An arginine on one helix of cytoplasmic tryptophan–tRNA ligase was the most distinctive residue of this target site, offering a charged tip for salt bridges and a long stem for packing. A 71-residue minibinder laid its β-strands across that arginine and the largely hydrophobic surface beside it. Every structure and outcome described here was computed, not measured.

Target sequence: MTGADPAAAAPAPAEASAGGAGGENAGERKAGEAEQSAGEGEQVVTPWEVSAEGGIDYNKLIEQFGCQRLEPALIARMEKLTGARAHPFLRRGIFFAHRDFDKILDAVEKGERFYLYTGRGPSSEALHLGHLIPFMFTKWLQEAFKVPLVIQLTDDEKYLWKSMSVDEARRLARENAKDIIACGFDVARTFIFCDFDYVGGDFYQNIVKIARCVTLNQARGIFGFDGEDCIGKVGFPPVQAAPACPSSFPHLFGRKNEVRCLIPHAIDQDPYFRMTRDCAPRPGLPQARAHRVTLLPRAAGREWEDECK

Starting binder: SERRRLRRGNYELEEEYDDDEDDTETLRWTVRNLETGDELVVEVTLRPIDQPESFRFRRERNGKTRTWRLQ

In silico complex, binder last:
Amino acid sequence: MTGADPAAAAPAPAEASAGGAGGENAGERKAGEAEQSAGEGEQVVTPWEVSAEGGIDYNKLIEQFGCQRLEPALIARMEKLTGARAHPFLRRGIFFAHRDFDKILDAVEKGERFYLYTGRGPSSEALHLGHLIPFMFTKWLQEAFKVPLVIQLTDDEKYLWKSMSVDEARRLARENAKDIIACGFDVARTFIFCDFDYVGGDFYQNIVKIARCVTLNQARGIFGFDGEDCIGKVGFPPVQAAPACPSSFPHLFGRKNEVRCLIPHAIDQDPYFRMTRDCAPRPGLPQARAHRVTLLPRAAGREWEDECK
Amino acid sequence: SERRRLRRGNYELEEEYDDDEDDTETLRWTVRNLETGDELVVEVTLRPIDQPESFRFRRERNGKTRTWRLQ
């Protein structure tokens, strides 16, 4: 008997940058972030936390994360190219910033296509609020642009972070896939997959190419891993990054890397995409930098209200 | 348009968009589990882009209400 693979036998594509599971898991790493939150009264923005006394300074977020404000002129251009009135989330600034969205519009103007990517960690709550709002907006994007959508269910991530069996993680993923279909996506243009089912082939090659470009020190700095985390957790971020590479889906796009990927994601998911962006100048991953586009929503705050009877 | 209804398996999704006076908009999603009778309502009220605390979520699930704001 040689080389048995442990419980995390196949790394797989994770929560898209819009995906909820990564955000939830990032929020659960509070012990490693105690030092970062010691500065009370300041705006705290880390890969795992966004908070501020007196409200978030979004100009600082734009500068800190290397993105641009989503200006009215760019939204108007989108309306002209699609023939659709912009979604209220764009017109009212729920999605307030972008990275390279103008390049998506350039592609549309040339008659070139792109695809959407979003992900979700499986959960027992079928219609969780944190997932519903991004799915509503992503559904509108698919309708307006008439483009393919890839949805990743990260049952492997759930297994790595939670005390559950592989069979239970897979069951949750399949149940969540039904809930996603209920959100009204165009089933003819949507590819939903579970990591335990799909990892392999060209997708696995992209995972490995990304992993080769990220040092252990970079992963620790970006995600807060330490020596007590299992190697499966450390190896997971490339799985979440790989769906932004169109060659991960040869049945959809062939092995071409010229198809751009639009990812509407929350700011707390940006570390996964910064990881691949920081690696893009290296040999083996030029498409990750050139093809990844981000739309960023405002961070959710919380206000308490009495529950009714 | 103002209201759309969609059925997928045991779920019914209703989307509603209202343009309100005073430059606000309300989006409402209602998802019903037709097998159990469970209902989730999510409502988002949107105001002009330059106002702090301009955006509020309201969720109602089986008679319980919770409200958030966007920052």
């Amino acid at each position: 008997m040689t080389g048995a693979d442990p419980a995390a036998a196949a790394p797989a594509p994770a929560e898209a940058s819009a995906g909820g599971a990564g955000g939830e898991n990032a929020g659960e790493r509070k012990a490693g972030e105690a030092e970062q939150s010691a500065g009370e009264g300041e705006q705290v923005v880390t890969p795992w936390e966004v908070s501020a006394e007196g409200g978030i300074d979004y100009n600082k977020l734009i500068e800190q994360f290397g993105c641009q404000r989503l200006e009215p002129a760019l939204i108007a251009r989108m309306e002209k190219l699609t023939g659709a009135r912009a979604h209220p989330f764009l017109r009212r600034g729920i999605f307030f910033a972008h990275r390279d969205f103008d390049k998506i519009l350039d592609a549309v103007e040339k008659g070139e296509r792109f695809y959407l990517y979003t992900g979700r960690g499986p959960s027992s709550e079928a219609l969780h609020l944190g997932h519903l709002i991004p799915f509503m907006f992503t559904k509108w994007l698919q309708e307006a642009f008439k483009v393919p959508l890839v949805i990743q269910l990260t049952d492997d991530e759930k297994y790595l972070w939670k005390s559950m069996s592989v069979d239970e993680a897979r069951r949750l993923a399949r149940e969540n896939a039904k809930d996603i279909i209920a959100c009204g996506f165009d089933v003819a243009r949507t590819f939903i997959f579970c990591d335990f089912d799909y990892v392999g082939g060209d997708f696995y090659q992209n995972i490995v190419k990304i992993a080769r470009c990220v040092t252990l020190n970079q992963a620790r700095g970006i995600f807060g891993f330490d020596g007590e985390d299992c190697i499966g957790k450390v190896g997971f971020p490339p799985v979440q990054a790989a769906p932004a590479c169109p060659s991960s889906f040869p049945h959809l796009f062939g092995r071409k890397n010229e198809v751009r990927c639009l990812i509407p994601h929350a700011i707390d998911q940006d570390p996964y995409f910064r990881m691949t962006r920081d690696c893009a100048p290296r040999p083996g991953l030029p498409q990750a930098r050139a093809h990844r586009v981000t739309l960023l929503p405002r961070a959710a705050g919380r206000e308490w209200e009495d529950e009714c009877k | 348009s103002e209201r759309r209804r969609l059925r997928r398996g045991n779920y019914e999704l209703e989307e509603e968009y209202d343009d309100d006076e005073d430059d606000t908009e309300t989006l409402r999603w209602t998802v019903r589990n037709l097998e159990t009778g469970d209902e989730l309502v999510v409502e988002v009220t949107l105001r002009p882009i330059d106002q702090p605390e301009s955006f509020r979520f309201r969720r109602e699930r089986n008679g319980k209400t919770r409200t958030w704001r966007l920052q």

## Round 1: position 49

The substitution p.Ile49Val was predicted to be harmless, ranking about level with the start, and was not kept. In this binder loop, isoleucine had rested against target Arg92 and Gly93. The shorter valine retained Arg92, suggesting that the Gly93 contact mattered little.

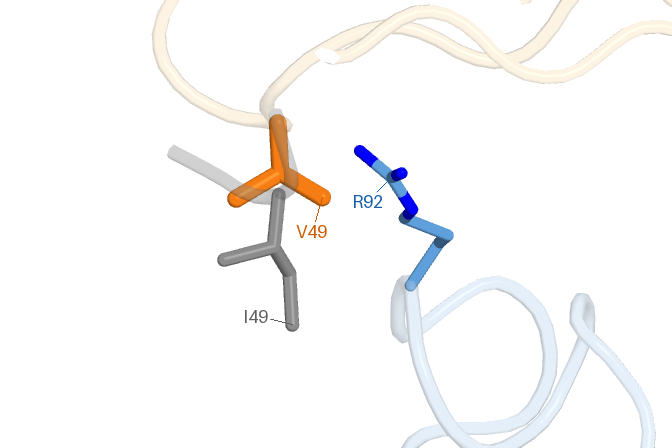
The p.Ile49Val site with target Arg92, showing the old side chain in gray, the new one in orange and the target in blue. Here and below, any dashes link polar atoms that lie close in one sampled model; the text follows the consensus of the predictions, so the two can differ.

## Round 2: positions 48 and 64

With p.Pro48Lys/p.Lys64Asp, the design ranked worse. The original residues had only grazed target Arg92 and Glu307, respectively. The variant could not be placed reliably on the target, so its contacts offered no explanation.

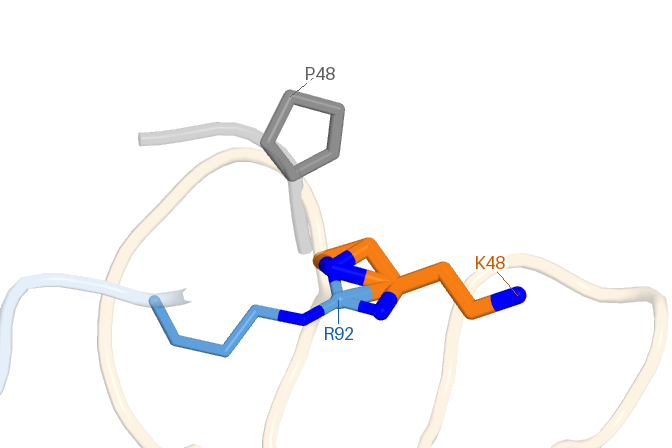
The p.Pro48Lys site beside target Arg92.

## Round 3: positions 6 and 70

The pair p.Leu6Ile/p.Leu70Phe ranked better and became the best design so far. Binder position 6 stayed at the fringe of the interface, while position 70 traded packing on target Ile94 for Arg298 and Gly301. Elsewhere, binder Arg8 gained a hydrogen bond to the target's Phe185 backbone, and binder Tyr11 lost one to Asp179. The broader ring may have suited the target loop, but neither substitution was tested alone.

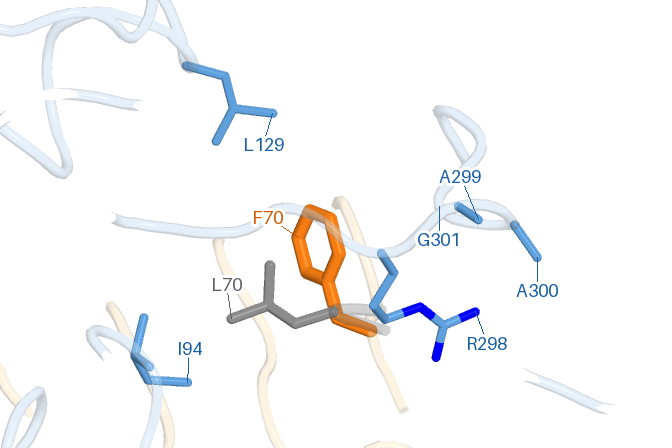
The p.Leu70Phe site with target Ile94, Arg298 and Gly301.

## Round 4: position 19

The modelled interaction got stronger with p.Asp19Glu, which was carried forward. Aspartate had hardly reached target Arg85, whereas glutamate formed a salt bridge with it. The extra methylene probably brought the same negative charge within pairing distance.

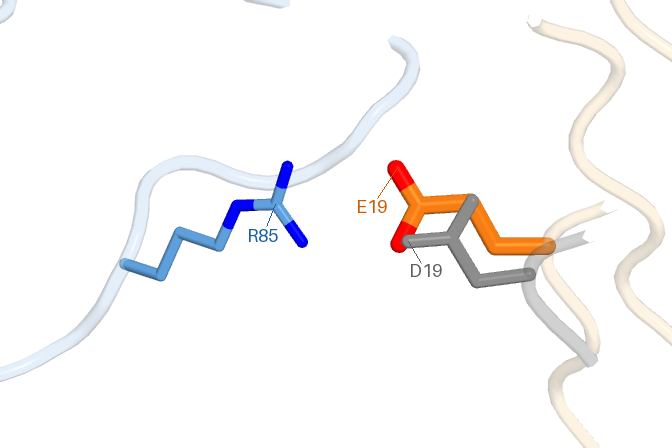
The p.Asp19Glu site with target Arg85.

## Round 5: positions 44 and 70

The p.Val44Trp/p.Phe70Trp variant ranked far worse. Binder Trp44 kept valine's contacts with target Phe89 and Met136 and added Ile94 and Ile133, but binder Leu46 lost Ile94. At position 70, phenylalanine had by now settled on target Ala299, and tryptophan lay against Arg298 and Ala300 instead. One or both large rings may have crowded a surface that already fitted.

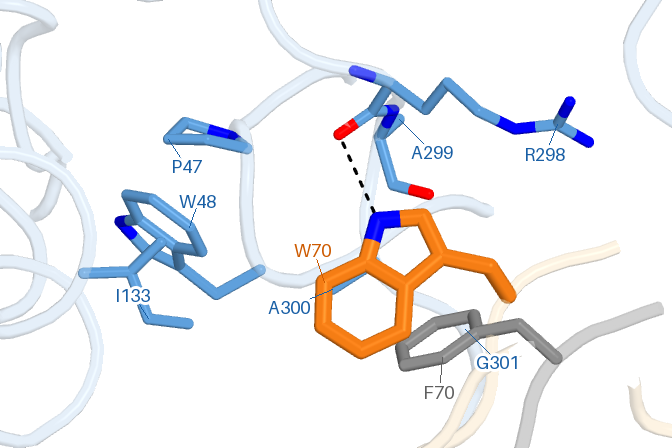
The p.Phe70Trp site with target Arg298, Ala299 and Ala300.

## Round 6: positions 8 and 61

Together, p.Arg8Lys/p.Arg61Ile were predicted to be very harmful. Binder Arg8 had packed against target Ile181 and Gly184 and hydrogen-bonded to the backbone of Gly184 and Phe185. Lysine merely brushed that stretch, and Ile61 gave up a faint contact with target Leu127. Losing Arg8 seemed the likelier cause, since a guanidinium group can span neighbouring carbonyls more readily than lysine's amine.

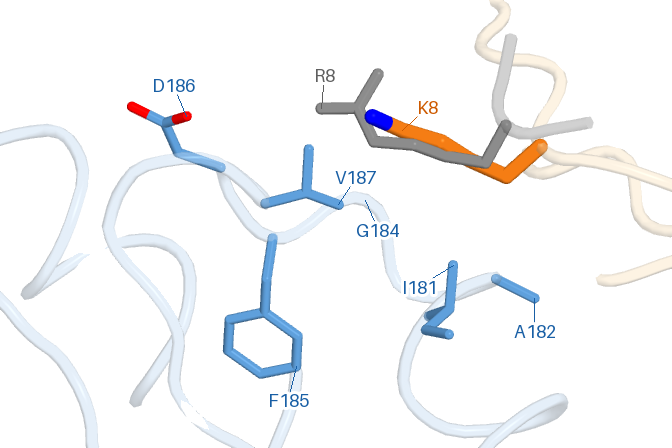
The p.Arg8Lys site with target Ile181, Gly184 and Phe185.

## Round 7: positions 29 and 47

After p.Trp29Met/p.Arg47Tyr, the modelled interaction got much weaker. Binder Trp29 had nestled among target Leu132, Phe135, Met136, Lys139 and Cys183, while methionine only skimmed Leu132 and Cys183. Tyr47 gained a backbone hydrogen bond to target Arg92, which apparently could not make up for the missing indole.

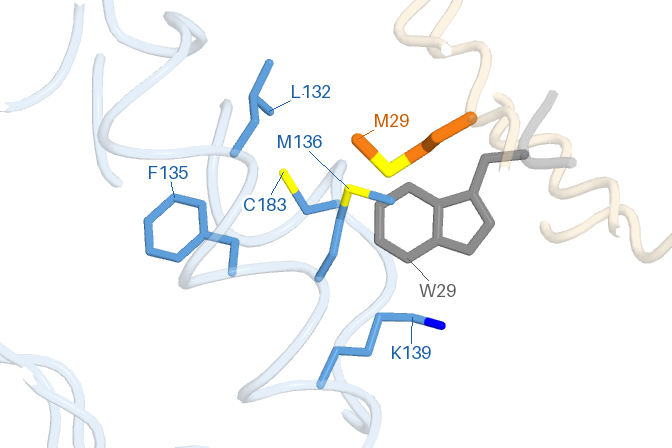
The p.Trp29Met site with target Leu132, Phe135, Met136, Lys139 and Cys183.

## Round 8: positions 29 and 66

The combination p.Trp29Tyr/p.Arg66Gln ranked worse. Tyrosine held on to target Met136 and Cys183 and hydrogen-bonded to the latter's backbone, but lost Leu132, Phe135 and Lys139. Gln66 made glancing contacts around target Trp304, where arginine had made no steady ones. A smaller side chain again seemed to underfill the Trp29 site, although the pose also shifted.

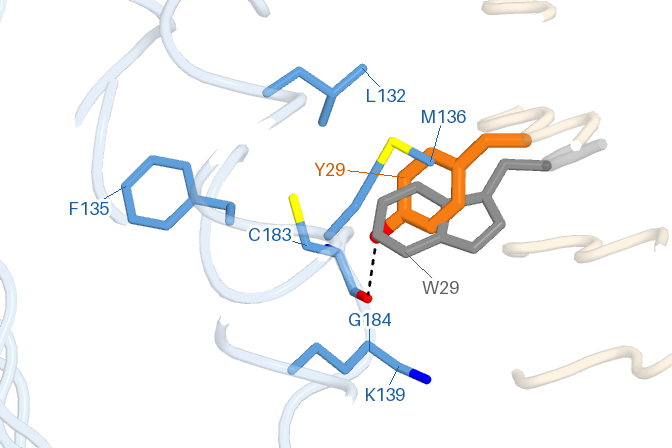
The p.Trp29Tyr site with target Met136, Cys183 and their neighbours.

## Round 9: positions 59 and 61

The ranking was essentially unchanged by p.Arg59Thr/p.Arg61Lys, so the round 4 design stayed. Threonine gave up the salt bridge from binder Arg59 to target Glu125, and position 61 swapped a light touch on target Leu127 for one on Ala126. That salt bridge therefore looked dispensable.

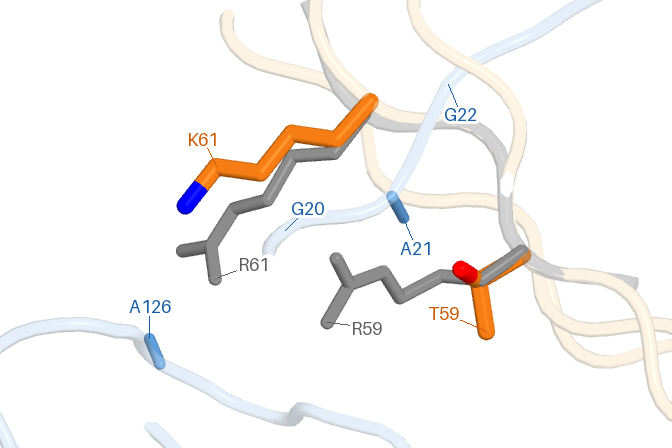
The p.Arg59Thr/p.Arg61Lys sites with target Gly20, Ala21, Gly22 and Ala126.

## Round 10: positions 13 and 17

Introducing p.Leu13Thr/p.Tyr17Trp was predicted to be harmful. Binder Leu13 had packed against target Cys183, whereas threonine hydrogen-bonded to the Ala182 backbone. Trp17 engaged the target more closely than tyrosine had, leaning on His87, Pro88 and Trp140, but binder Arg8 lost its hold on Gly184. The new contacts may not have repaid the lost ones.

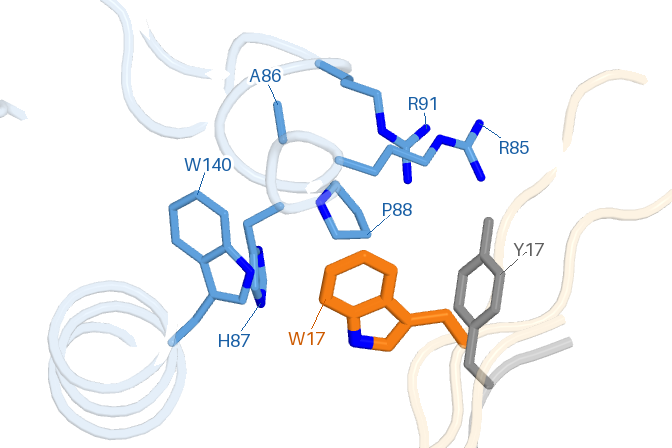
The p.Tyr17Trp site with target His87, Pro88 and Trp140.

## Round 11: positions 46 and 48

The design carrying p.Leu46Phe/p.Pro48Tyr ranked worse. Phenylalanine met the same target residues as leucine (Pro88, Phe89, Arg92 and Ile94), and position 48 still only grazed Arg92, so the local contacts did not explain the drop. Binder Glu25 and Leu27 lost packing on Pro88 and Phe89, respectively, perhaps displaced by the added bulk.

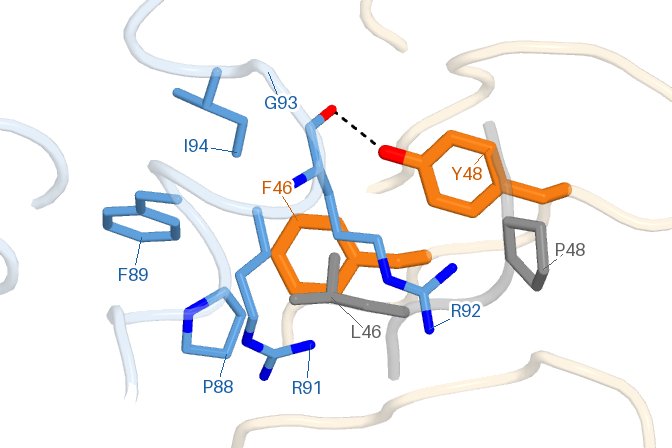
The p.Leu46Phe/p.Pro48Tyr sites with target Pro88, Phe89, Arg92 and Ile94.

## Round 12: position 23

On its own, p.Asp23Trp weakened the modelled interaction. The backbone hydrogen bond to target Arg92 survived, but the salt bridge disappeared. This pointed to the aspartate's charge as useful, something a neutral ring could not supply.

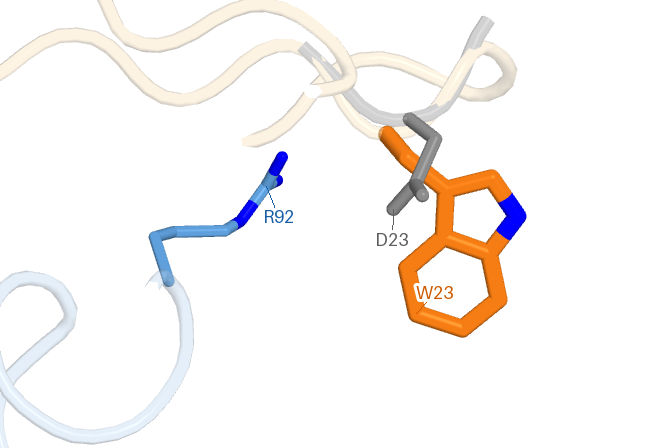
The p.Asp23Trp site with target Arg92.

## Round 13: positions 13 and 46

With p.Leu13Asp/p.Leu46Met, the binder ranked worse than the best design so far. Asp13 exchanged packing on target Cys183 for a salt bridge with Lys139, and Met46 lost leucine's contact with target Ile94. Both polar replacements of Leu13 had now accompanied a decline, hinting at a hydrophobic preference, though neither was isolated.

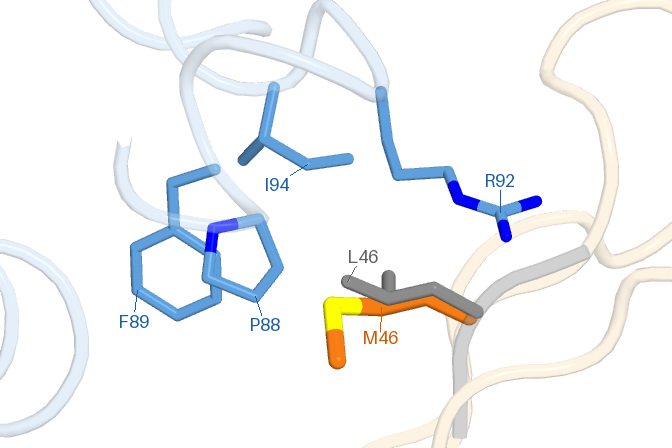
The p.Leu46Met site with target Pro88, Phe89, Arg92 and Ile94.

## Round 14: positions 31 and 59

The pair p.Val31Ile/p.Arg59Leu ranked far better and was kept. Ile31 added light contacts with target Leu132 and Cys183 to valine's with Ala182. Leu59 dropped the Glu125 salt bridge and brushed target His128, Leu129 and Leu132. Binder Leu40, Phe57 and Arg61 also gained packing on target Leu132, Ile94 and Ala126, respectively. The direct contacts were slight for so large a gain, which may have reflected a snugger hydrophobic face overall.

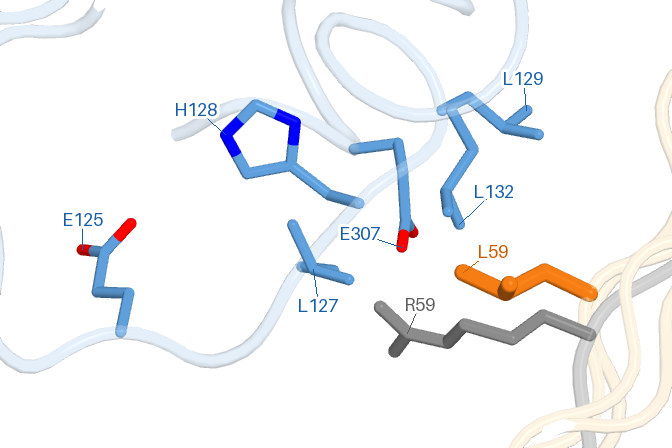
The p.Arg59Leu site with target Glu125, His128, Leu129 and Leu132.

## What the predictions favored

The best design overall came from round 14 and carried p.Leu6Ile/p.Asp19Glu/p.Val31Ile/p.Arg59Leu/p.Leu70Phe. It ranked far better than the start, with a confidently predicted interface.

Final binder: SERRRIRRGNYELEEEYDEDEDDTETLRWTIRNLETGDELVVEVTLRPIDQPESFRFRLERNGKTRTWRFQ

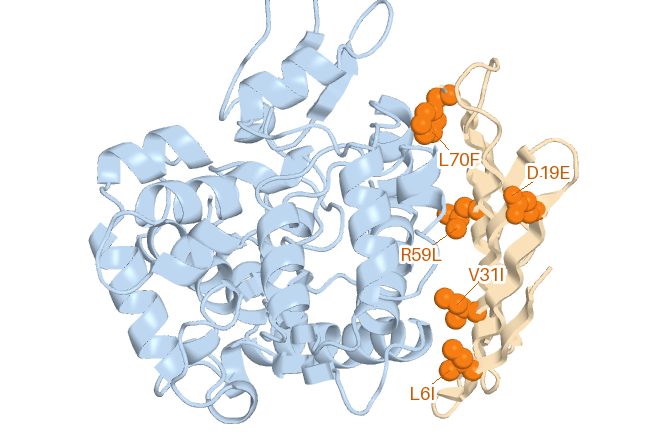
The final complex, with the target in pale blue, the binder in pale orange and side chains that differ from the start as orange spheres.

The predictions favored a hydrophobic centre built around binder Trp29, facing target Leu132, Phe135, Met136 and Cys183. Modest aliphatic side chains suited binder positions 13, 31, 44, 46 and 59, and phenylalanine was retained at 70. Along the rim, binder Asp23 and Glu25 paired with target Arg92, Glu19 had the length to reach target Arg85, and Arg8 held the target backbone at Phe185.

The changes to avoid, mostly inferred from paired substitutions, were shrinking Trp29, replacing Arg8, making position 13 polar, removing the charge at 23, and putting larger rings at 44 or 46. Extra reach and close fit were predicted to serve this target better than sheer bulk.